# Shaping a nanobody against Immunity protein 70

The target is Immunity protein 70, a bacterial protein. The site in question brings together both ends of its chain, parts of its helices and a long loop.

Target sequence: MAVGITVGPITAEIGTGSFVHAFFSTVSVHCEPNGWGTRYPRLMNHLYQGYLSHSQAAEALEELQDAHAVLDKVSPSKVVWDVEDLSAQPPWGTNISSDITSLGNYFVSSTGRDLFALLKEILQLSIDRQKDATLG

Starting nanobody: QVQLVEYGGGSVQAGGYLRLSCVASGSISRIFIMGWYRQAPGKERELVASIWFGGRTNYADSVKGRFTISRDNAKNTVYLQMNSLKPEDTAVYYCAADVSNRPDGDYWGQGTQVTVSS

Here is the predicted structure of the unmutated complex.
């Protein structure tokens, strides 16, 4: 089953639920020293749960840009597949493309898109069209 | 290790209804998405409905307005209420779940037969 983000008529496919969870787990572990949602409540407590009001999308985009800047300085080897089970590993293990140079470009959607770029685009669309974002 | 078991399949006449349930058991930490697929003889398996742990639902166009998916997270159970059944809904229905402790691929149930006679 594929998970996507929808804004109005546009749906951007991301990947499996486990892959989506891995992205948010990695963001939380490396960017949120005080725990899940304490630094990025719009991403972690709204979008991840399945719904983000368009009135919150600008805040979510700022959070995403800050997370991207942090993760772009972190080795791909530091990926956190599941914050609730730190022994969990990605299905490909450490076998990743040489083009992946940080956690900032580690996550690629099932349609081959850089996930940070995709999320920035869809959140900007939510702002511009005044349409809520749903994830599921 | 996770097992999915479907309940509630059977035979009904067109215009009737059925309610399917699927119970997940075993070593479960988190179920991100649960859903129902169906496969009729000679056809490809198709998604019928899915539900994200936060409640967001998706439906195939062919079942919108007639089928309703829901889940009970405390019981690790997903339901499919099937109303206004048509002969075209005849298929084996499979429960599927994306679970946190196996990141590549879904767990699948064994399937339950739904037969809608005219």
């Amino acid at each position: 089953m594929a998970v996507g983000i929808t804004v109005g008529p546009i749906t951007a496919e991301i990947g499996t639920g486990s892959f989506v969870h891995a992205f948010f787990s990695t963001v939380s572990v490396h960017c949120e020293p005080n725990g899940w949602g304490t630094r990025y409540p719009r991403l972690m407590n709204h979008l991840y749960q399945g719904y983000l009001s368009h009135s919150q999308a600008a805040e979510a985009l700022e959070e995403l840009q800050d997370a991207h800047a942090v993760l772009d300085k972190v080795s791909p080897s530091k990926v956190v597949w599941d914050v609730e089970d730190l022994s969990a590993q990605p299905p490909w293990g450490t076998n990743i493309s040489s083009d992946i140079t940080s956690l900032g470009n580690y996550f690629v959607s099932s349609t081959g898109r850089d996930l940070f770029a995709l999320l920035k685009e869809i959140l900007q669309l939510s702002i511009d069209r005044q349409k809520d974002a749903t994830l599921g | 290790q996770v097992q999915l078991v479907e309940y509630g399949g059977g035979s009904v006449q067109a215009g009737g209804y059925l309610r399917l349930s699927c119970v997940a058991s075993g070593s479960i930490s988190r179920i991100f998405i649960m859903g129902w697929y169906r496969q009729a003889p000679g056809k490809e398996r198709e998604l019928v409905a899915s539900i994200w742990f936060g409640g967001r639902t998706n439906y195939a166009d062919s079942v919108k307005g007639r089928f309703t998916i829901s889940r009970d997270n405390a019981k690790n159970t997903v339901y499919l209420q099937m109303n206004s059944l048509k002969p075209e809904d005849t298929a084996v229905y499979y429960c599927a779940a994306d679970v946190s402790n196996r990141p590549d691929g879904d767990y699948w149930g064994q399937g339950t037969q739904v037969t809608v006679s005219s």

Every structure and binding outcome here is a computer prediction, and none comes from an experiment. Residues are numbered sequentially along each chain, without an antibody numbering scheme. Each design makes substitutions in the incumbent, the best binder so far, and is compared with it.

## Around the target's chain ends

What happens if we change the binder's Ile33 to Phe in CDR1 and Ser50 to Asn in CDR2? The design scores far below the starting nanobody, which remains the incumbent. Phe33 keeps the contact with target Met1 and also reaches target Gly136, while Asn50, like the serine, only grazes Met1. Elsewhere, binder Asp98 loses a hydrogen bond to target Ser18. The larger ring may shift the binder, though either substitution could be responsible.

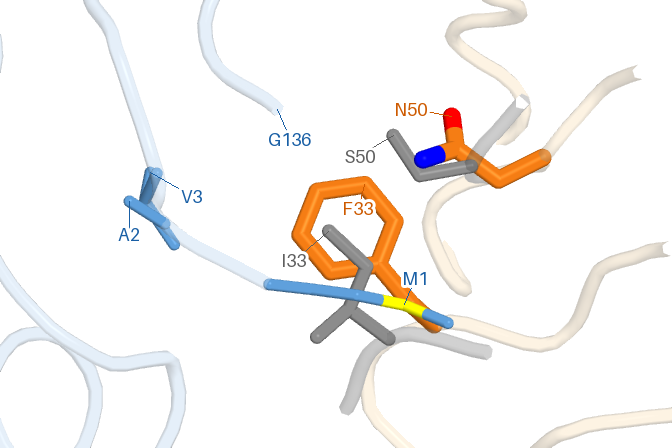
Ile33 to Phe and Ser50 to Asn, with old side chains in gray, new ones in orange, and target residues including Met1 and Gly136 in blue. Dashes in these pictures mark polar contacts in a single prediction; some don't hold up in repeat predictions, and the text doesn't count them.

How about Phe32 to Tyr in CDR1, with Asp106 to Phe in CDR3? This is expected to be a much weaker binder. In the incumbent, Phe32 rests against target Gly17, Ser18 and His21, and Asp106 hydrogen-bonds to the backbone of target Met1. The new complex cannot be modelled reliably, so its contacts offer no explanation.

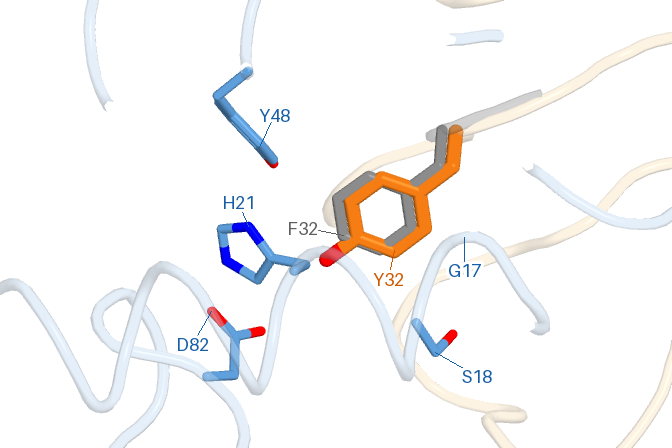
Phe32 to Tyr, near target Gly17, Ser18 and His21.

Suppose we change only Arg56 to Val, in CDR2? The result scores far above the incumbent and replaces it. Arginine lies against target Thr134 and Gly136; valine keeps both and adds target Gly50 and Leu135. The binder's framework residue Tyr37 also gains a hydrogen bond to the backbone of target Met1. A short, branched, nonpolar side chain probably fits against the target's last strand more snugly than a long, flexible, charged one.

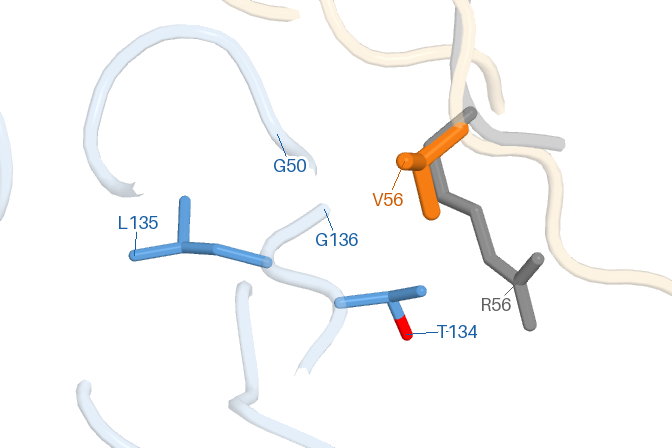
Arg56 to Val, with target Gly50, Thr134, Leu135 and Gly136.

## The CDR1 and CDR2 face

With Val56 in place, what comes of Arg30 to Gly in CDR1 and Phe53 to Tyr in CDR2? Predicted binding is much weaker. Glycine gives up the arginine's salt bridge to target Glu84 and its hydrogen bond to target Tyr48. Tyr53 only brushes target Tyr48 and Gln49, where phenylalanine sits closely. New contacts, from binder Trp52 to target Tyr48 and binder Ser100 to target Asp82, apparently cannot compensate.

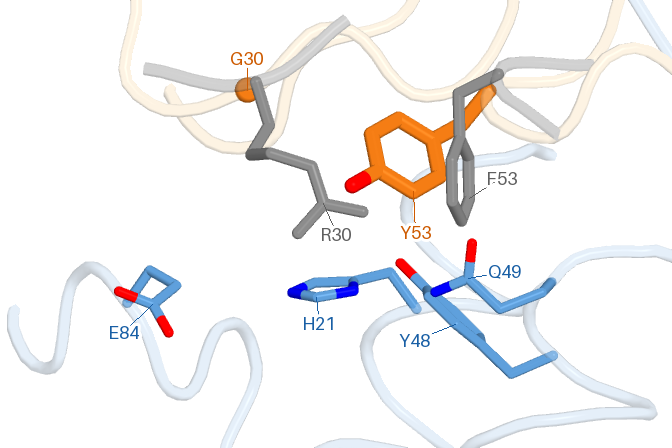
Phe53 to Tyr and Arg30 to Gly, with target Tyr48, Gln49 and Glu84.

And Ile33 to Val, together with Thr57 to Ala in CDR2? This design scores above the incumbent, and both substitutions carry forward. Valine still touches target Met1, and position 57 has no lasting target contact before or after. Binder Ser50 now settles against Met1, and binder Trp52 against target Tyr48. A smaller residue at 33 may let its neighbours approach, but an indirect effect of Ala57 is also possible.

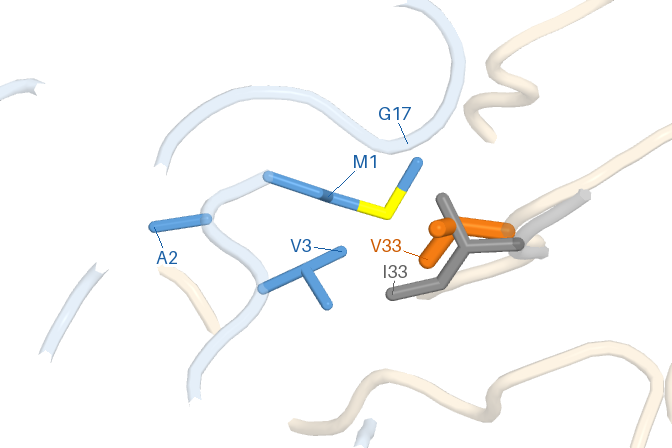
Ile33 to Val, with target Met1, Ala2, Val3 and Gly17.

What would you expect from Arg30 to Leu, with Trp52 to His in CDR2? The pair scores far below the incumbent. Leu30 touches target His21 but loses the links to target Tyr48 and Glu84. His52 keeps the hydrogen bond to the Tyr48 backbone and touches target Gln49 and Gly136, yet loses tryptophan's packing against target Val3, Val20, Tyr48 and Leu135. The smaller, more polar ring probably leaves that hydrophobic patch poorly covered, though its cost cannot be separated from that of Leu30.

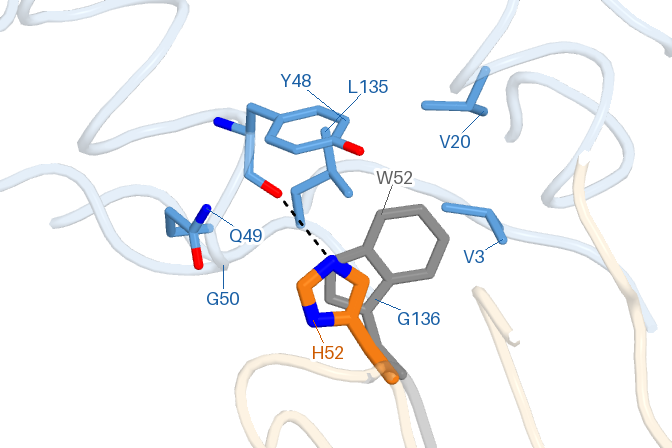
Trp52 to His, with target Val3, Val20, Tyr48 and Leu135.

## CDR3 and its neighbours

Within CDR3, how do Ser100 to Gly and Arg102 to Tyr fare? The design is expected to be a weaker binder. Position 100 trades a faint contact with target Asp82 for one with target Ser18. Arg102 has no stable partner, whereas Tyr102 hydrogen-bonds to Ser18 and lies against it and target Trp81 and Pro91. These gains do not explain the decline; perhaps glycine makes the loop too flexible.

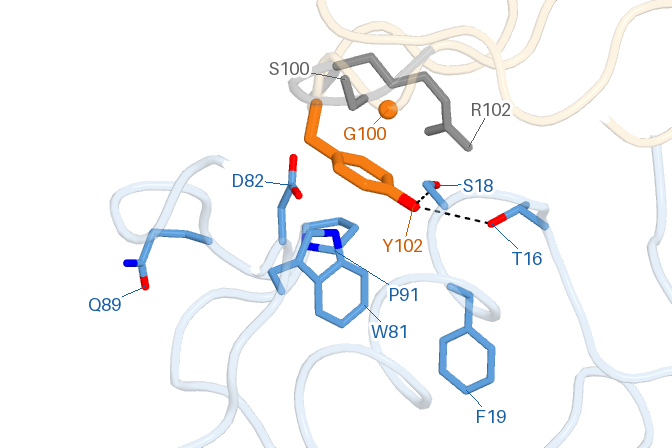
Arg102 to Tyr and Ser100 to Gly, with target Ser18, Trp81, Asp82 and Pro91.

What if Arg30 to Ala is paired with Ala97 to Leu, at the base of CDR3? This scores below the incumbent. Ala30 loses the arginine's contacts with target Tyr48 and Glu84, while position 97 stays at the fringe of target Met1. Binder Tyr37 also loses its hydrogen bond to Met1. The missing salt bridge is a plausible contributor.

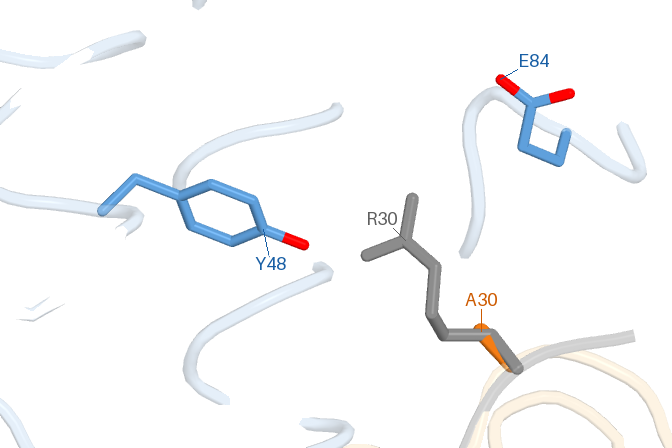
Arg30 to Ala, with target Tyr48 and Glu84.

Where do Phe32 to Leu and Ala97 to Met take us? To a design that is expected to be a stronger binder, and becomes the incumbent. Leucine covers the same target residues as phenylalanine, Gly17, Ser18 and His21, and Met97, like alanine, hardly meets target Met1. Binder Ser100 now touches His21, and both Ser100 and the backbone of binder Asn101 hydrogen-bond to target Asp82, although binder Arg30 loses its hydrogen bond to target Tyr48. The pair may help CDR3 settle against the target's long loop, but neither can be credited alone.

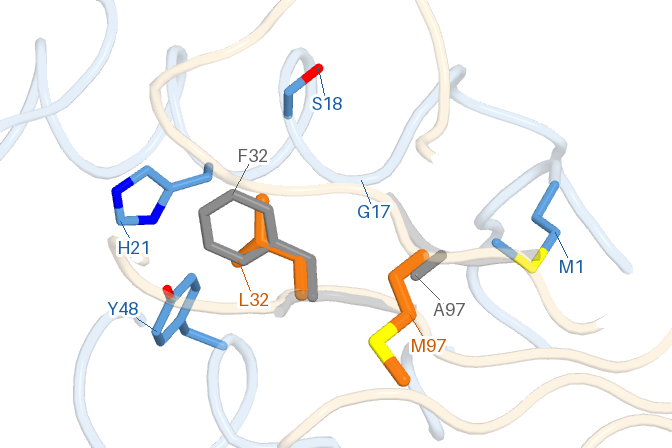
Phe32 to Leu and Ala97 to Met, with target Met1, Gly17, Ser18 and His21.

What does Asp98 to Asn do on its own in CDR3? It scores about level with the incumbent, which keeps its aspartate. Both residues touch target Gly17 and hydrogen-bond to the backbone of target Gly17 and Ser18. Asparagine loses the bond to the Ser18 side chain, and binder Arg30 lies less closely against target Glu84. Neither that bond nor the negative charge seems essential.

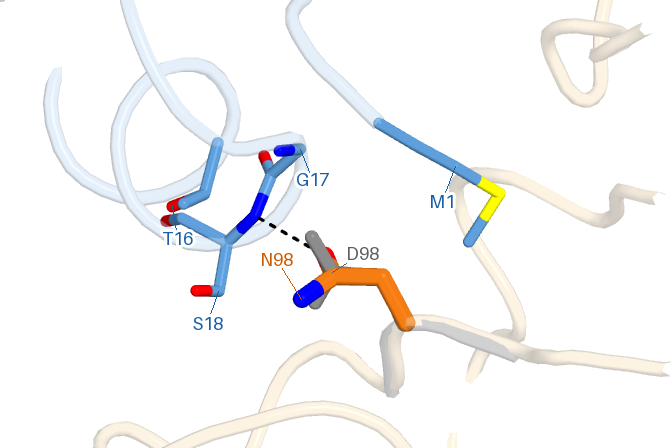
Asp98 to Asn, with target Thr16, Gly17 and Ser18.

And Asp98 to Tyr? This is expected to be a much weaker binder. Tyrosine leans on target Thr16 and makes none of aspartate's hydrogen bonds to target Gly17 and Ser18. Backbone groups at the start of a helix often need polar partners, and the bulky ring probably cannot place its hydroxyl to serve them.

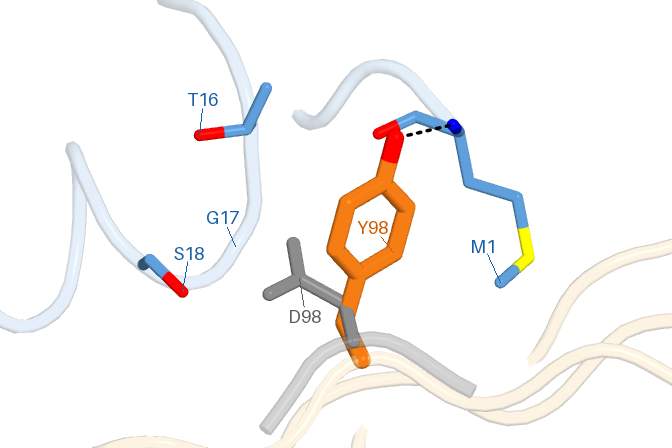
Asp98 to Tyr, with target Thr16, Gly17 and Ser18.

How does the binder respond to Asn58 to Gln in CDR2, with Ser100 to His? It scores below the incumbent. Gln58 keeps the hydrogen bond to the backbone of target Gly136 and adds another to that of target Ala2. His100 retains target His21 and Asp82 as partners and also bonds to target Glu84. Binder Arg30 and Asp106 regain hydrogen bonds, too. However, binder Asn101 loses its backbone bond to Asp82, and packing is lost between Arg30 and Glu84 and between binder Pro103 and target Trp81. The larger side chains may win their contacts at their neighbours' expense.

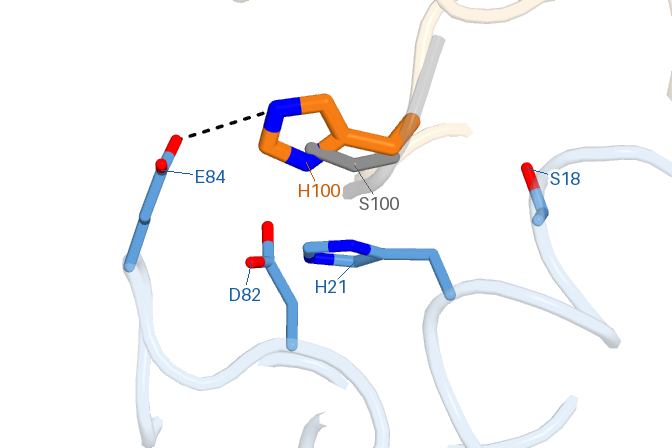
Ser100 to His, with target His21, Asp82 and Glu84.

What about Asp98 to Glu? Predicted binding is essentially unchanged, and the incumbent stays. Glutamate preserves the hydrogen bonds to target Gly17 and Ser18 and extends to target Thr16, while binder Tyr37 loses its bond to target Met1. Aspartate, asparagine and glutamate all make the backbone hydrogen bonds that tyrosine lacks, which suggests these are what matters here.

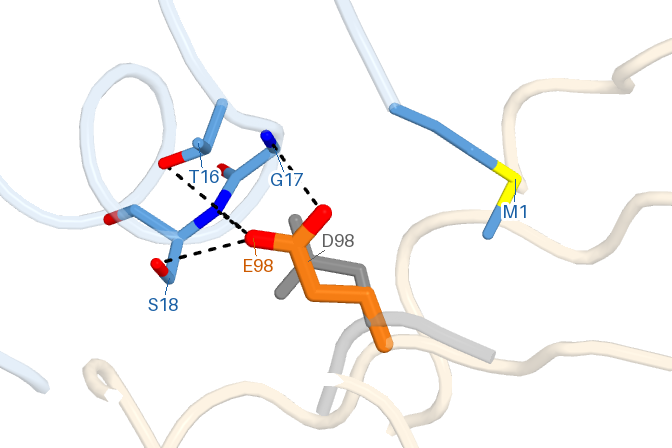
Asp98 to Glu, with target Thr16, Gly17 and Ser18.

## Across the binding loops

What follows from Val56 to Gly in CDR2 and Asn101 to Asp in CDR3? The design scores far below the incumbent. Glycine loses target Gly50 and only skims target Leu135 and Gly136. Asp101 gives up asparagine's hydrogen bonds to target Asp82 and Asp85, plausibly because like charges repel. Either loss could account for the drop.

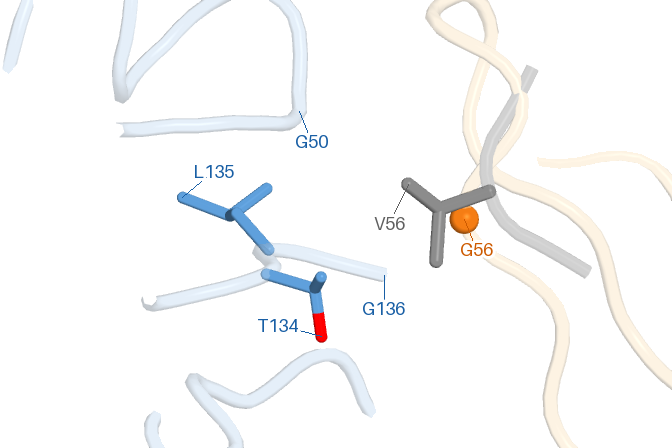
Val56 to Gly, with target Gly50, Leu135 and Gly136.

Suppose we combine Leu32 to Phe with Ser100 to Gly? We get a design expected to bind more weakly. Position 32 still meets target Gly17, Ser18 and His21, but Gly100 loses serine's contacts with His21 and target Asp82. Binder Asn101 also lets go of Asp82 and target Asp85. This suggests that CDR3's hold on the acidic loop matters, without telling us which substitution loosens it.

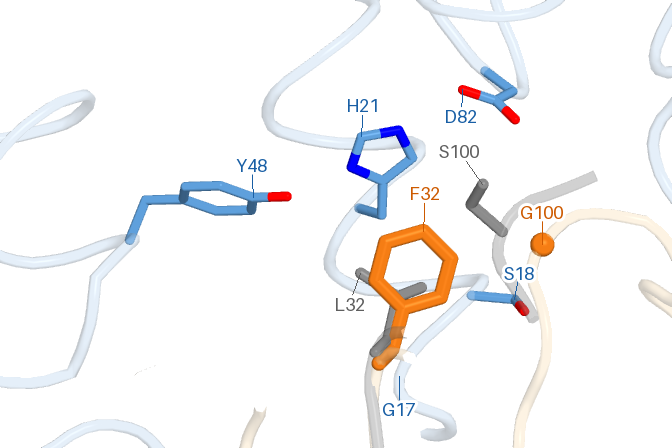
Leu32 to Phe and Ser100 to Gly, with target Ser18, His21 and Asp82.

How do Phe53 to Ser and Asp106 to Ser compare? Together they score below the incumbent. Ser53 loses the ring's contacts with target Tyr48 and Gln49, while position 106 remains only marginally in touch with target Met1. Binder Asp98 gains contacts with Met1 as binder Tyr37 and Ser50 lose some. The missing ring is the likelier cause, though it is not tested alone.

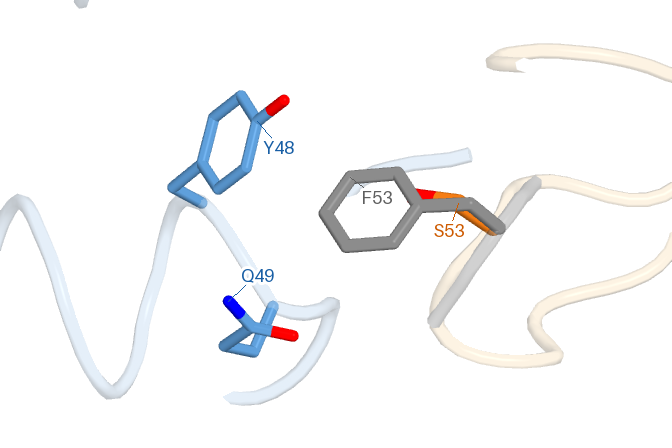
Phe53 to Ser, with target Tyr48 and Gln49.

## The interface as a whole

The best design carries Phe32 to Leu, Ile33 to Val, Arg56 to Val, Thr57 to Ala and Ala97 to Met. It is expected to be a much stronger binder than the starting nanobody, and its interface is modelled with confidence.

Final nanobody: QVQLVEYGGGSVQAGGYLRLSCVASGSISRILVMGWYRQAPGKERELVASIWFGGVANYADSVKGRFTISRDNAKNTVYLQMNSLKPEDTAVYYCAMDVSNRPDGDYWGQGTQVTVSS

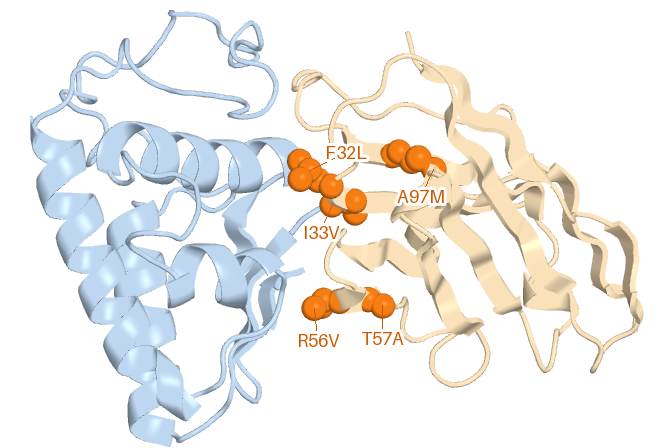
The final complex, with the target in pale blue, the binder in pale orange and the side chains that differ from the start as orange spheres.

So what does this target want? The clearest lessons come from single substitutions. The predictions favor a compact nonpolar side chain at binder position 56, against target Gly50, Leu135 and Gly136. At binder position 98 they favor Asp, Asn or Glu, each able to hydrogen-bond to the backbone of target Gly17 and Ser18.

Paired substitutions give more tentative guidance. On the binder, the predictions favor the large ring of Trp52 over the hydrophobic patch, Phe53 against target Tyr48 and Gln49, and a positive Arg30 opposite target Glu84. They also favor modest aliphatic residues at 32 and 33, beside target His21 and Met1 respectively, and the small, neutral, polar Ser100 and Asn101 along the acidic loop.

They disfavor tyrosine at 98 and, less certainly, a bulky ring at 33, a negative charge at 101, or glycine where a side chain already engages the target. Nor do they reliably reward new contacts, particularly when established ones are lost in exchange.